# Mutating a minibinder against a DUF2795 protein

The starting design is a helical, 75-residue minibinder whose second and third helices lie against its target, a DUF2795 domain-containing protein from Pseudonocardiaceae.

Target sequence: MRELPVPLMGDRTSAGGRAGYYRAMTVNPIQVQKFLSGVDYPATKDDIVDTAQAQGADDDLLEVLRNLPMDQFDSPNDVSEAIGKLNDQ

Starting sequence: QRRRRRLSARDRRALEEFRRFLRRNYPDEEDRTAIEILIRQLERIGEEIDDDDEFLDIIEEQYDVSDEIIRRMRR

Predicted starting complex, target first:
């Protein structure tokens, strides 16, 4: 069994603090890929959102996916690049 | 040749250790870019933090990293 070293975006188990601040500011692309393990590429944004929802992604993660800047993804790497663009804002 | 940043050499080496850890734990091709994006996010955070130990404390708390890996990063 493999321990995931990274939390989902928006983990709020600890109120305030500097770690909580940076966690709230960033999307964790490794956790996103966990919820996309069933996607067949090329995929549309709708395919990606539907798969993540079926895998149990929470509403905050689904909102991130809905706001990705493109509508079609040729590989998992394209999704991670899109997430990186959101995090740069 | 990369542009100079405020990230210290110690913090850069720590992120290299973390990157190796992530590559071992997420070896699949679908995670390759995700790891690079995460490391880039952490580099930007490290450029905001003046104290190397404070930066590493944030990583330890945010990512639930094992004690062994944290010790390597703090070396």
């Amino acid at each position: 069994m493999r321990e995931l070293p990274v939390p989902l975006m928006g983990d709020r188990t600890s109120a305030g603090g500097r770690a909580g601040y940076y966690r709230a500011m960033t999307v964790n692309p490794i956790q996103v890929q966990k919820f996309l393990s069933g996607v067949d590429y090329p995929a549309t944004k709708d395919d990606i959102v539907d798969t993540a929802q079926a895998q149990g992604a929470d509403d905050d993660l689904l909102e991130v996916l809905r706001n990705l800047p493109m509508d079609q993804f040729d590989s998992p790497n394209d999704v991670s690049e899109a997430i990186g663009k959101l995090n740069d804002q | 040749q990369r542009r100079r940043r405020r990230l210290s050499a110690r913090d850069r080496r720590a992120l290299e250790e973390f990157r190796r850890f992530l590559r071992r734990n997420y070896p699949d091709e679908e995670d390759r870019t995700a790891i690079e994006i995460l490391i880039r996010q952490l580099e930007r955070i490290g450029e905001e933090i003046d104290d190397d130990d404070e930066f590493l404390d944030i990583i330890e708390e945010q990512y639930d990293v094992s004690d062994e890996i944290i010790r390597r990063m703090r070396r």

Binder helix 2 runs past target Pro29 and Ile30 toward Asp88, while helix 3 rests on target Arg18, Ala19, Tyr22 and Arg23. All structures and outcomes here are computed, not measured. Each round mutates the best binder so far, called the reference.

## Round 1: Phe21→Leu, Arg44→Met

Phe21 has no steady target contact, while Arg44 forms a salt bridge with target Asp88. What do these mutations do to the complex's predicted strength?

They weaken it greatly, leaving no reliable pose. Methionine cannot replace the salt bridge, though losing Phe21 might also unsettle the binder's fold.

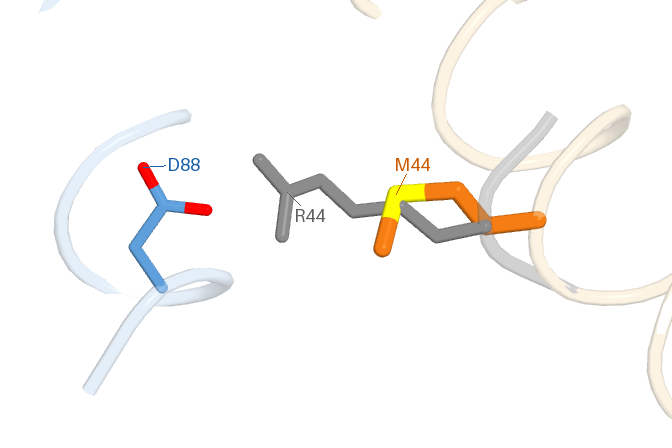
Arg44→Met near target Asp88, with the old side chain gray, the new one orange and target residues blue. Here and below, any dashes link polar atoms that lie close in one sampled model; the description keeps to bonds found in a majority of the models.

## Round 2: Glu29→His, Ile45→Tyr

Glu29 grazes target Asn77, and Ile45 packs against target Tyr22. What is the expected binding outcome?

Probably much diminished binding, with no dependable placement. A tyrosine ring may be too bulky beside target Tyr22.

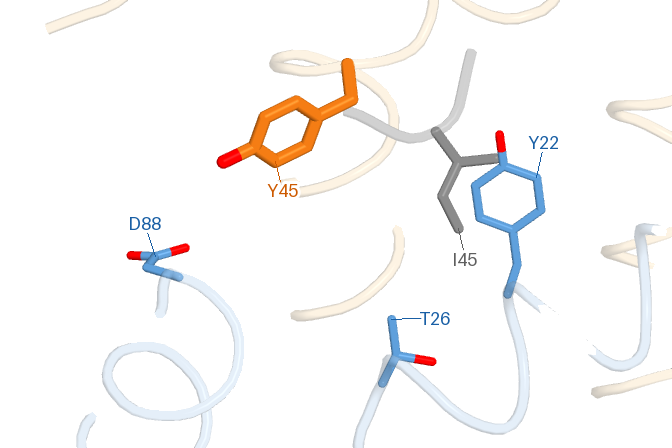
Ile45→Tyr, overlaid on the earlier pose, with target Tyr22, Thr26 and Asp88.

## Round 3: Asp31→Tyr, Ile37→Val, Leu38→Ala

In helix 2, Asp31 brushes target Gln33, Ile37 contacts target Pro29 and Gly84, and Leu38 covers target Pro29 and Ile30. How does this variant bind in the model?

Far more tightly, and it becomes the reference. The pose shifts: Tyr31 packs against target Ile30 and Gln33, Val37 keeps both contacts, and Ala38 retains Pro29. Gln62 and Tyr63 now reach target Asn28. Smaller side chains may let the helix settle while tyrosine adds surface, but the credit is shared.

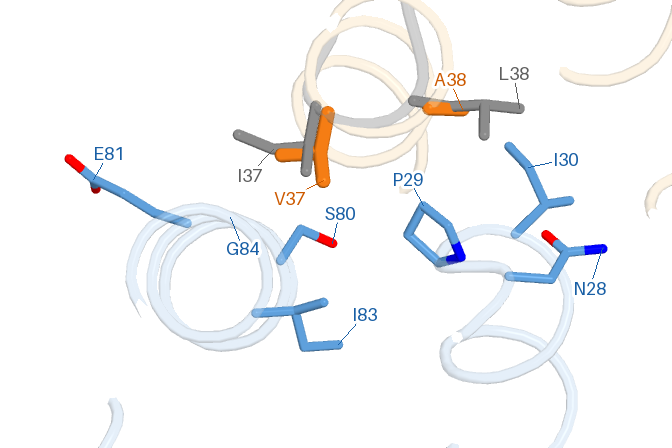
Ile37→Val and Leu38→Ala near target Pro29, Ile30 and Gly84.

## Round 4: Glu29→Asn, Ala38→Ser

Glu29 skims target Asn77, and Ala38 rests on target Pro29. Is complex formation predicted to be favored or disfavored?

Neither, so the reference stays. Asn29 gains a backbone hydrogen bond to target Asn77, while Ser38 only brushes target Asn28, Pro29 and Ile30. Gain and loss may cancel.

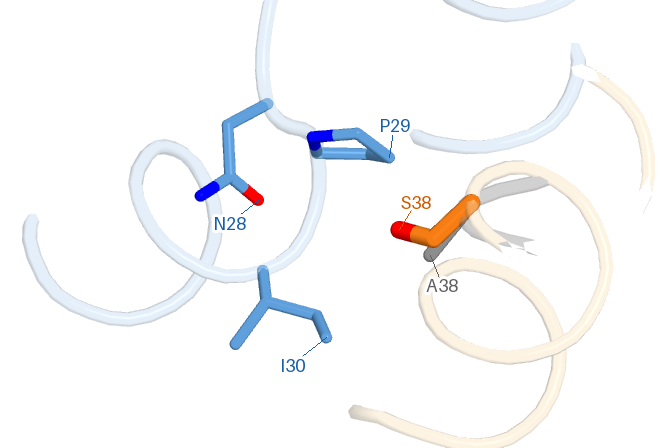
Ala38→Ser beside target Asn28, Pro29 and Ile30.

## Round 5: Glu29→Ser, Ala34→Leu, Glu54→His

Ala34 nestles against target Pro29 and Ile30. Glu29 lightly touches target Asn77, as Glu54 does target Arg18 and its neighbors. Where should the variant rank in predicted binding?

Far below the reference, without a credible pose. Leucine plausibly overfills the space that alanine occupies.

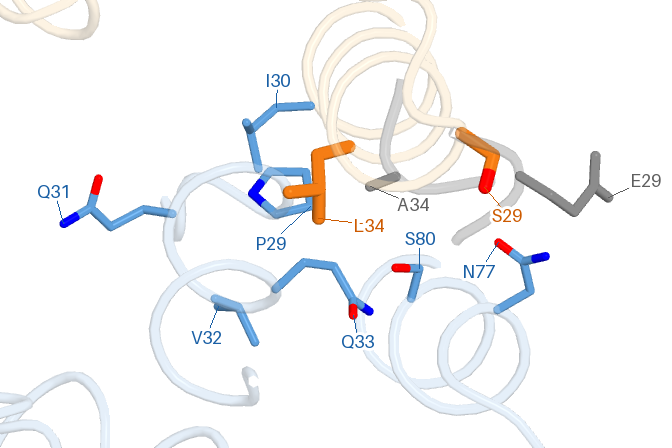
Ala34→Leu and Glu29→Ser, overlaid on the earlier pose, with target Pro29, Ile30 and Asn77.

## Round 6: Gln41→Ser, Glu48→Val

Gln41 hydrogen-bonds to the target's Val27 backbone and contacts its Asn87, while Glu48 hydrogen-bonds to target Tyr22. What happens to the modelled strength of the complex?

It falls sharply, and no clear pose emerges. Serine may be too short to reach glutamine's partners, and valine's side chain cannot hydrogen-bond.

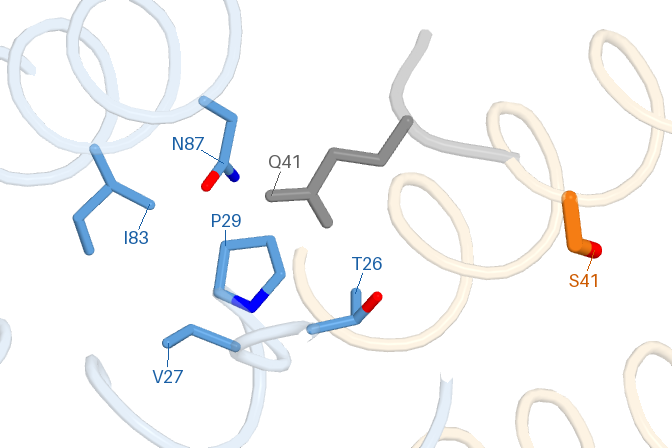
Gln41→Ser, overlaid on the earlier pose, near target Val27 and Asn87.

## Round 7: Glu30→Arg, Leu42→Met, Gln62→Glu

Glu30 lies against target Pro76, Leu42 makes no lasting target contact, and Gln62 has a backbone hydrogen bond to target Asn28. What is expected of binding?

Probably little change, and the mutations are dropped. Arg30 adds contacts with target Gln33 and Ser37, and Glu62 forms a salt bridge with target Arg23. However, Glu61 loses its own bridge to that arginine and Glu48 loses its bond to target Tyr22, suggesting an even trade.

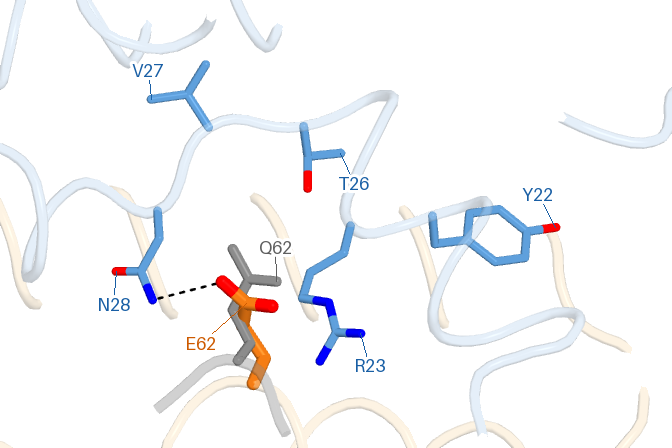
Gln62→Glu with target Arg23 and Asn28.

## Round 8: Ala34→Ser, Ile35→Val

Ala34 packs against target Pro29 and Ile30, and Ile35 just reaches the latter. How does predicted binding compare with the reference?

It is weaker. Ser34 hydrogen-bonds to target Ser80 in place of that packing, Val35 stays marginal, and Tyr31 and Tyr26 lose target Ile30 and Lys34, respectively. New hydrogen bonds apparently fail to repay the lost nonpolar contact.

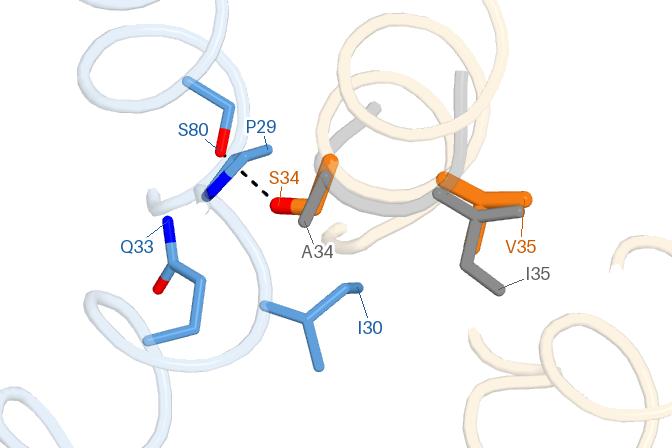
Ala34→Ser and Ile35→Val near target Pro29, Ile30 and Ser80.

## Round 9: Asp57→Leu, Gln62→Asp

In helix 3, Asp57 has no steady target partner, while Gln62 makes its backbone bond to target Asn28. Does the model favor or disfavor this complex?

It strongly disfavors it. Asp62 keeps the bond, but the pose moves, separating Glu48 from target Tyr22 and Glu61 from target Arg23. The contacts do not reveal which mutation causes the shift.

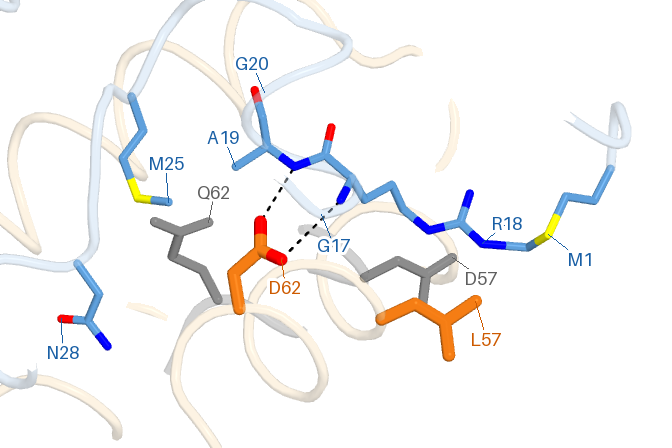
Gln62→Asp and Asp57→Leu with target Arg18, Ala19, Met25 and Asn28.

## Round 10: Tyr31→Asp, Gln41→Trp

Tyr31 covers target Ile30 and Gln33, and Gln41 reaches target Val27 and Asn87. How should the variant rank for predicted binding?

Far below the reference, with its placement uncertain. Aspartate presumably forfeits the ring's packing, and tryptophan may crowd a polar site.

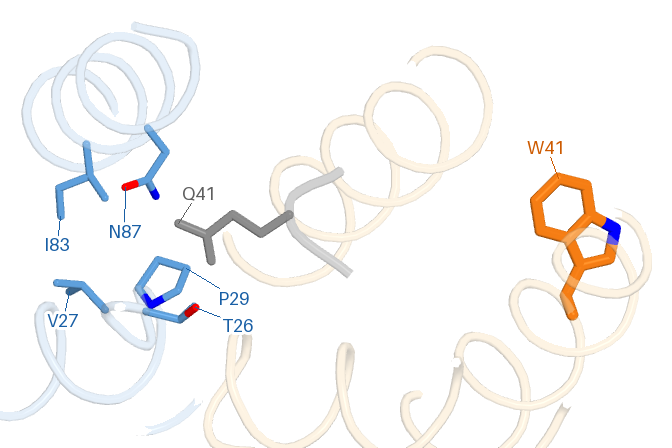
Gln41→Trp, overlaid on the earlier pose, near target Thr26, Val27 and Asn87.

## Round 11: Glu29→Leu, Ile58→Thr, Glu61→Asn

Glu29 grazes target Asn77, Ile58 packs against target Ala19 and Tyr22, and Glu61 pairs with target Arg23. What do the mutations do to predicted strength?

They reduce it greatly. The binder shifts, and none of the new residues holds a steady target contact. Helix 3 likely suffers from losing hydrophobic packing and a charge pair together.

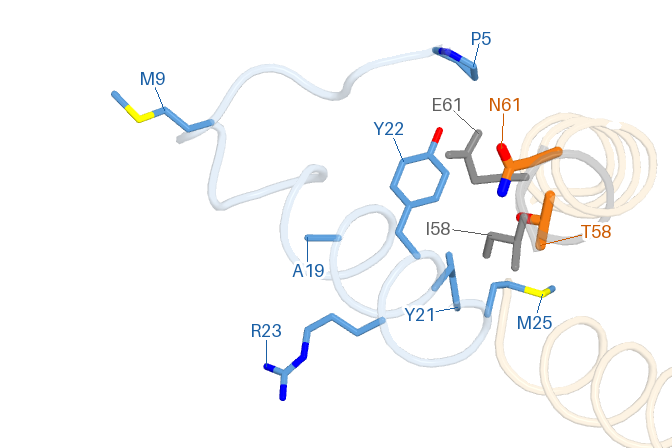
Ile58→Thr and Glu61→Asn with target Ala19, Tyr22 and Arg23.

## Round 12: Glu17→Leu, Glu30→Ser

Glu17, in helix 1, has no regular contact with the target, while Glu30 leans on target Pro76. What is the expected effect on binding?

Probably an improvement, and both mutations carry forward. Ser30 still meets target Pro76 and Leu17 stays out of the interface, so the contacts leave the gain unexplained.

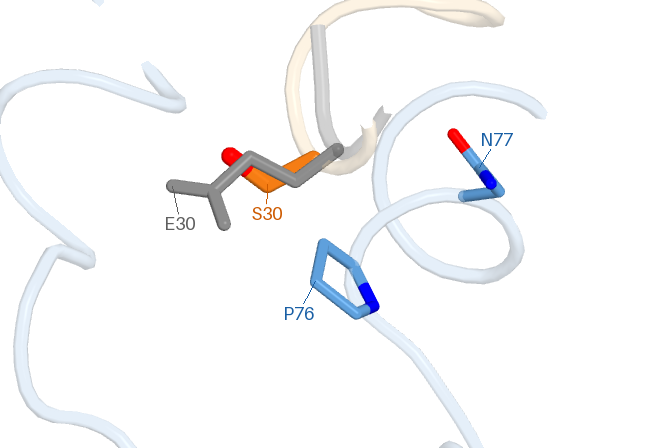
Glu30→Ser beside target Pro76 and Asn77.

## Round 13: Ala34→Met, Ile45→Met

Ala34 sits against target Pro29 and Ile30, and Ile45 against target Tyr22. How does this variant bind in the model?

Much more weakly than the reference, finding no convincing pose. Methionine is flexible but probably still too long for position 34, though Met45 may contribute.

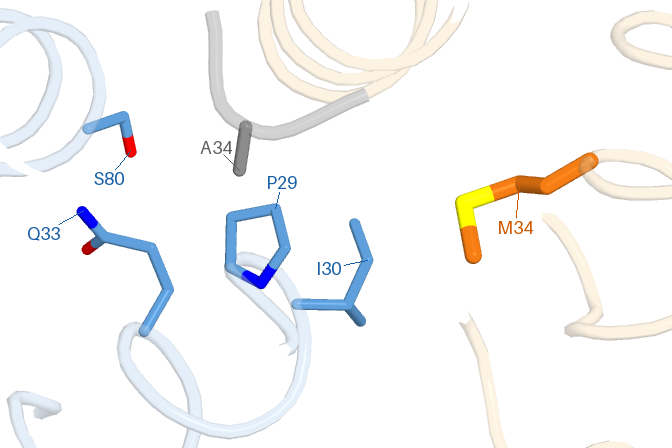
Ala34→Met, overlaid on the earlier pose, with target Pro29 and Ile30.

## Round 14: Ser30→Trp, Arg40→Leu, Ile49→Met

Ser30 touches target Pro76, Arg40 pairs with target Asp88, and the loop residue Ile49 contacts target Arg18 and Tyr22. Is complex formation predicted to be favored?

No, it is heavily disfavored. Trp30 keeps target Pro76, but Leu40 has no steady partner, Met49 moves to target Ala19, and Glu54 loses its salt bridge to target Arg18. Losing two charge pairs is a plausible cause.

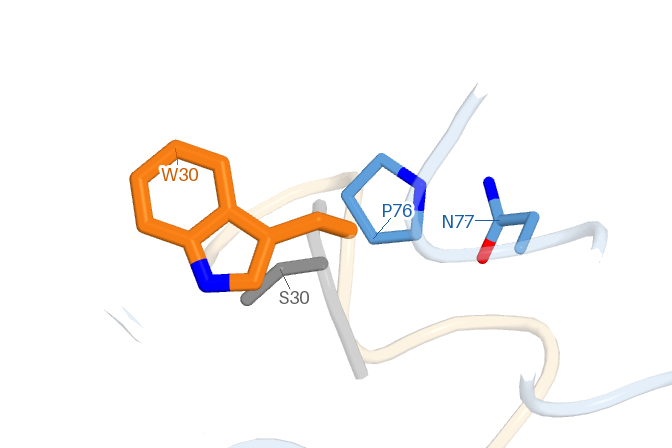
Ser30→Trp beside target Pro76 and Asn77.

## Round 15: Tyr26→Asp, Glu61→Lys

The loop residue Tyr26 packs against target Ile30 and Lys34, hydrogen-bonding to the latter, and Glu61 contacts target Ala19. Where does the model rank this variant?

Far below the reference. The pose changes, and neither new residue keeps a steady target contact. Aspartate lacks the ring's surface, and lysine may be repelled by target Arg23.

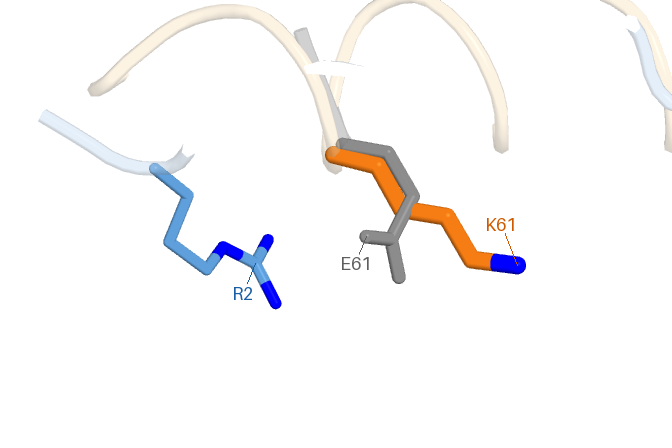
Glu61→Lys, with the old binder laid onto the new pose, and target Arg2.

## Round 16: Tyr31→Glu, Ala34→Arg

Tyr31 lies across target Ile30, Gln33 and Lys34, and Ala34 meets target Pro29 and Ile30. What becomes of the complex's predicted strength?

It drops steeply, with no trustworthy pose. Two long, charged side chains probably suit this largely nonpolar patch poorly.

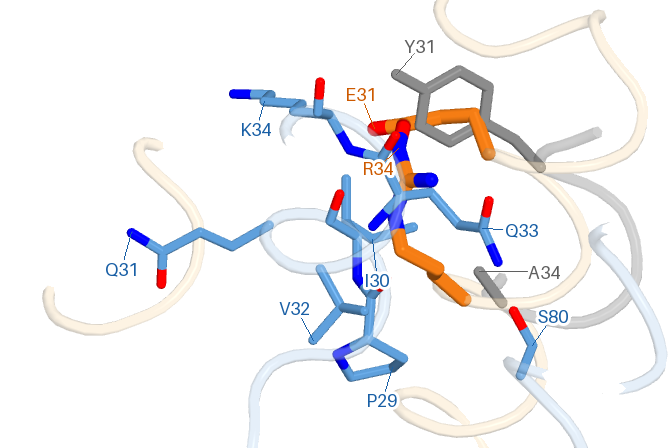
Ala34→Arg and Tyr31→Glu, overlaid on the earlier pose, with target Pro29, Ile30, Gln33 and Lys34.

## Round 17: Glu29→Asn, Gln62→Val

Glu29 brushes target Asn77, and Gln62 hydrogen-bonds to target Thr26 and Asn28. What binding outcome is expected?

Probably about the same binding, so the reference stands. Asn29 remains peripheral, Val62 packs against target Tyr22, Arg23 and Thr26, and Asp64 gains a salt bridge to that arginine. These contacts seem to offset the lost hydrogen bonds.

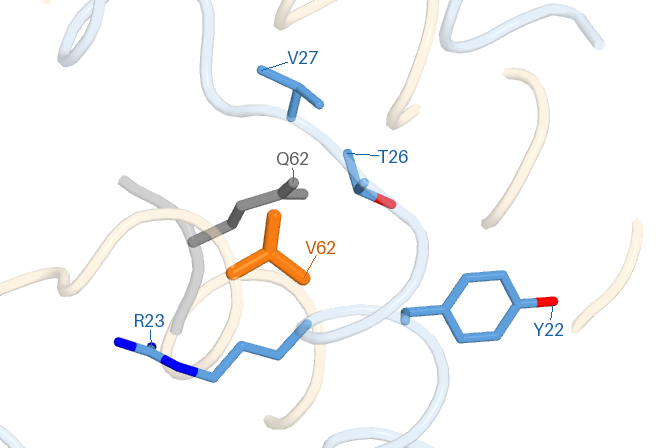
Gln62→Val with target Tyr22, Arg23 and Thr26.

## Round 18: Glu29→Tyr, Ile49→Trp

Glu29 skims target Asn77, while Ile49 fits against target Arg18 and Tyr22. How does modelled binding compare with the reference?

It is far weaker, and the pose is unresolved. Tryptophan may not fit where isoleucine does, although Tyr29 could share the blame.

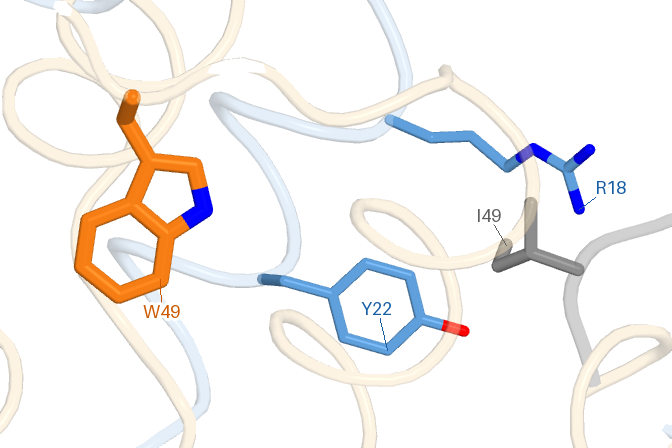
Ile49→Trp, overlaid on the earlier pose, with target Arg18 and Tyr22.

## Round 19: Asp11→Ala, Gln41→Asp

Asp11, in helix 1, makes no steady target contact, and Gln41 packs against target Thr26 and Asn87. Does the prediction favor or disfavor complex formation?

It favors it, and both mutations are kept. Asp41 retains the packing and adds a hydrogen bond to target Asn87, which may outweigh the like charge of nearby target Asp88. Ala11 stays outside the interface, but an indirect contribution remains possible.

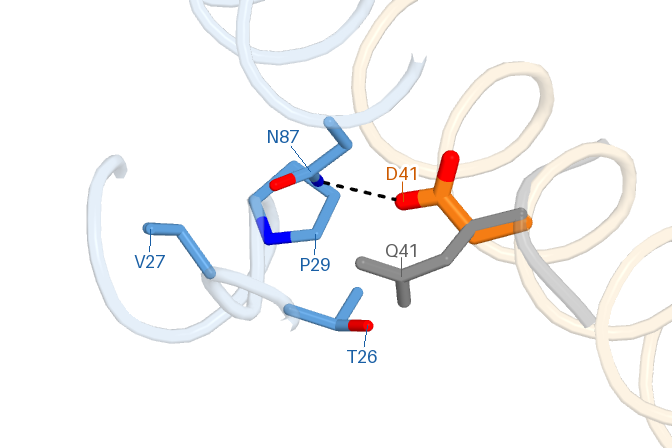
Gln41→Asp with target Thr26 and Asn87.

## The final design

The best design combines Asp11→Ala, Glu17→Leu, Glu30→Ser, Asp31→Tyr, Ile37→Val, Leu38→Ala and Gln41→Asp. It is predicted to bind far better than the start, with a confidently modelled interface.

Final sequence: QRRRRRLSARARRALELFRRFLRRNYPDESYRTAIEVAIRDLERIGEEIDDDDEFLDIIEEQYDVSDEIIRRMRR

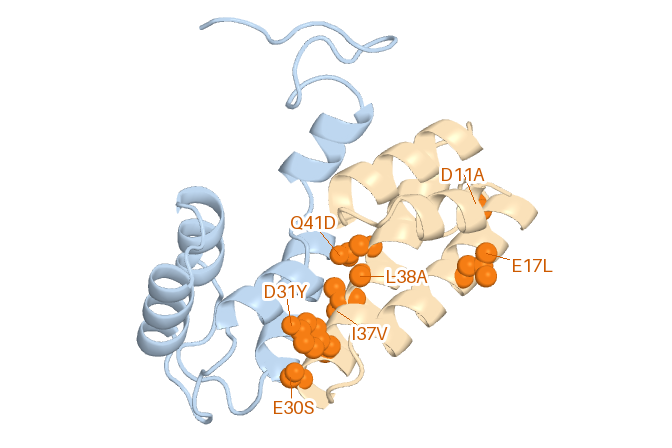
The final complex, target pale blue and binder pale orange, with side chains that differ from the start as orange spheres.

## What this target wants

Because mutations always came in groups, preferences at single positions are inferences. Around target Pro29 and Ile30, the predictions favor compact side chains (Ala34, Val37, Ala38) flanked by aromatic rings (Tyr26, Tyr31). Against target Arg18, Ala19 and Tyr22, they favor isoleucines at binder positions 45, 49 and 58.

The favored polar partners are Asp41 for target Asn87, Arg44 for target Asp88, and Glu54 and Glu61 for target Arg18 and Arg23. Position 62 tolerates glutamate or valine in the combinations tried.

The predictions argue against enlarging Ala34, replacing Tyr26 or Tyr31 with acids, putting bulky rings at 41, 45 or 49, and removing the charges at 40, 44 or 61.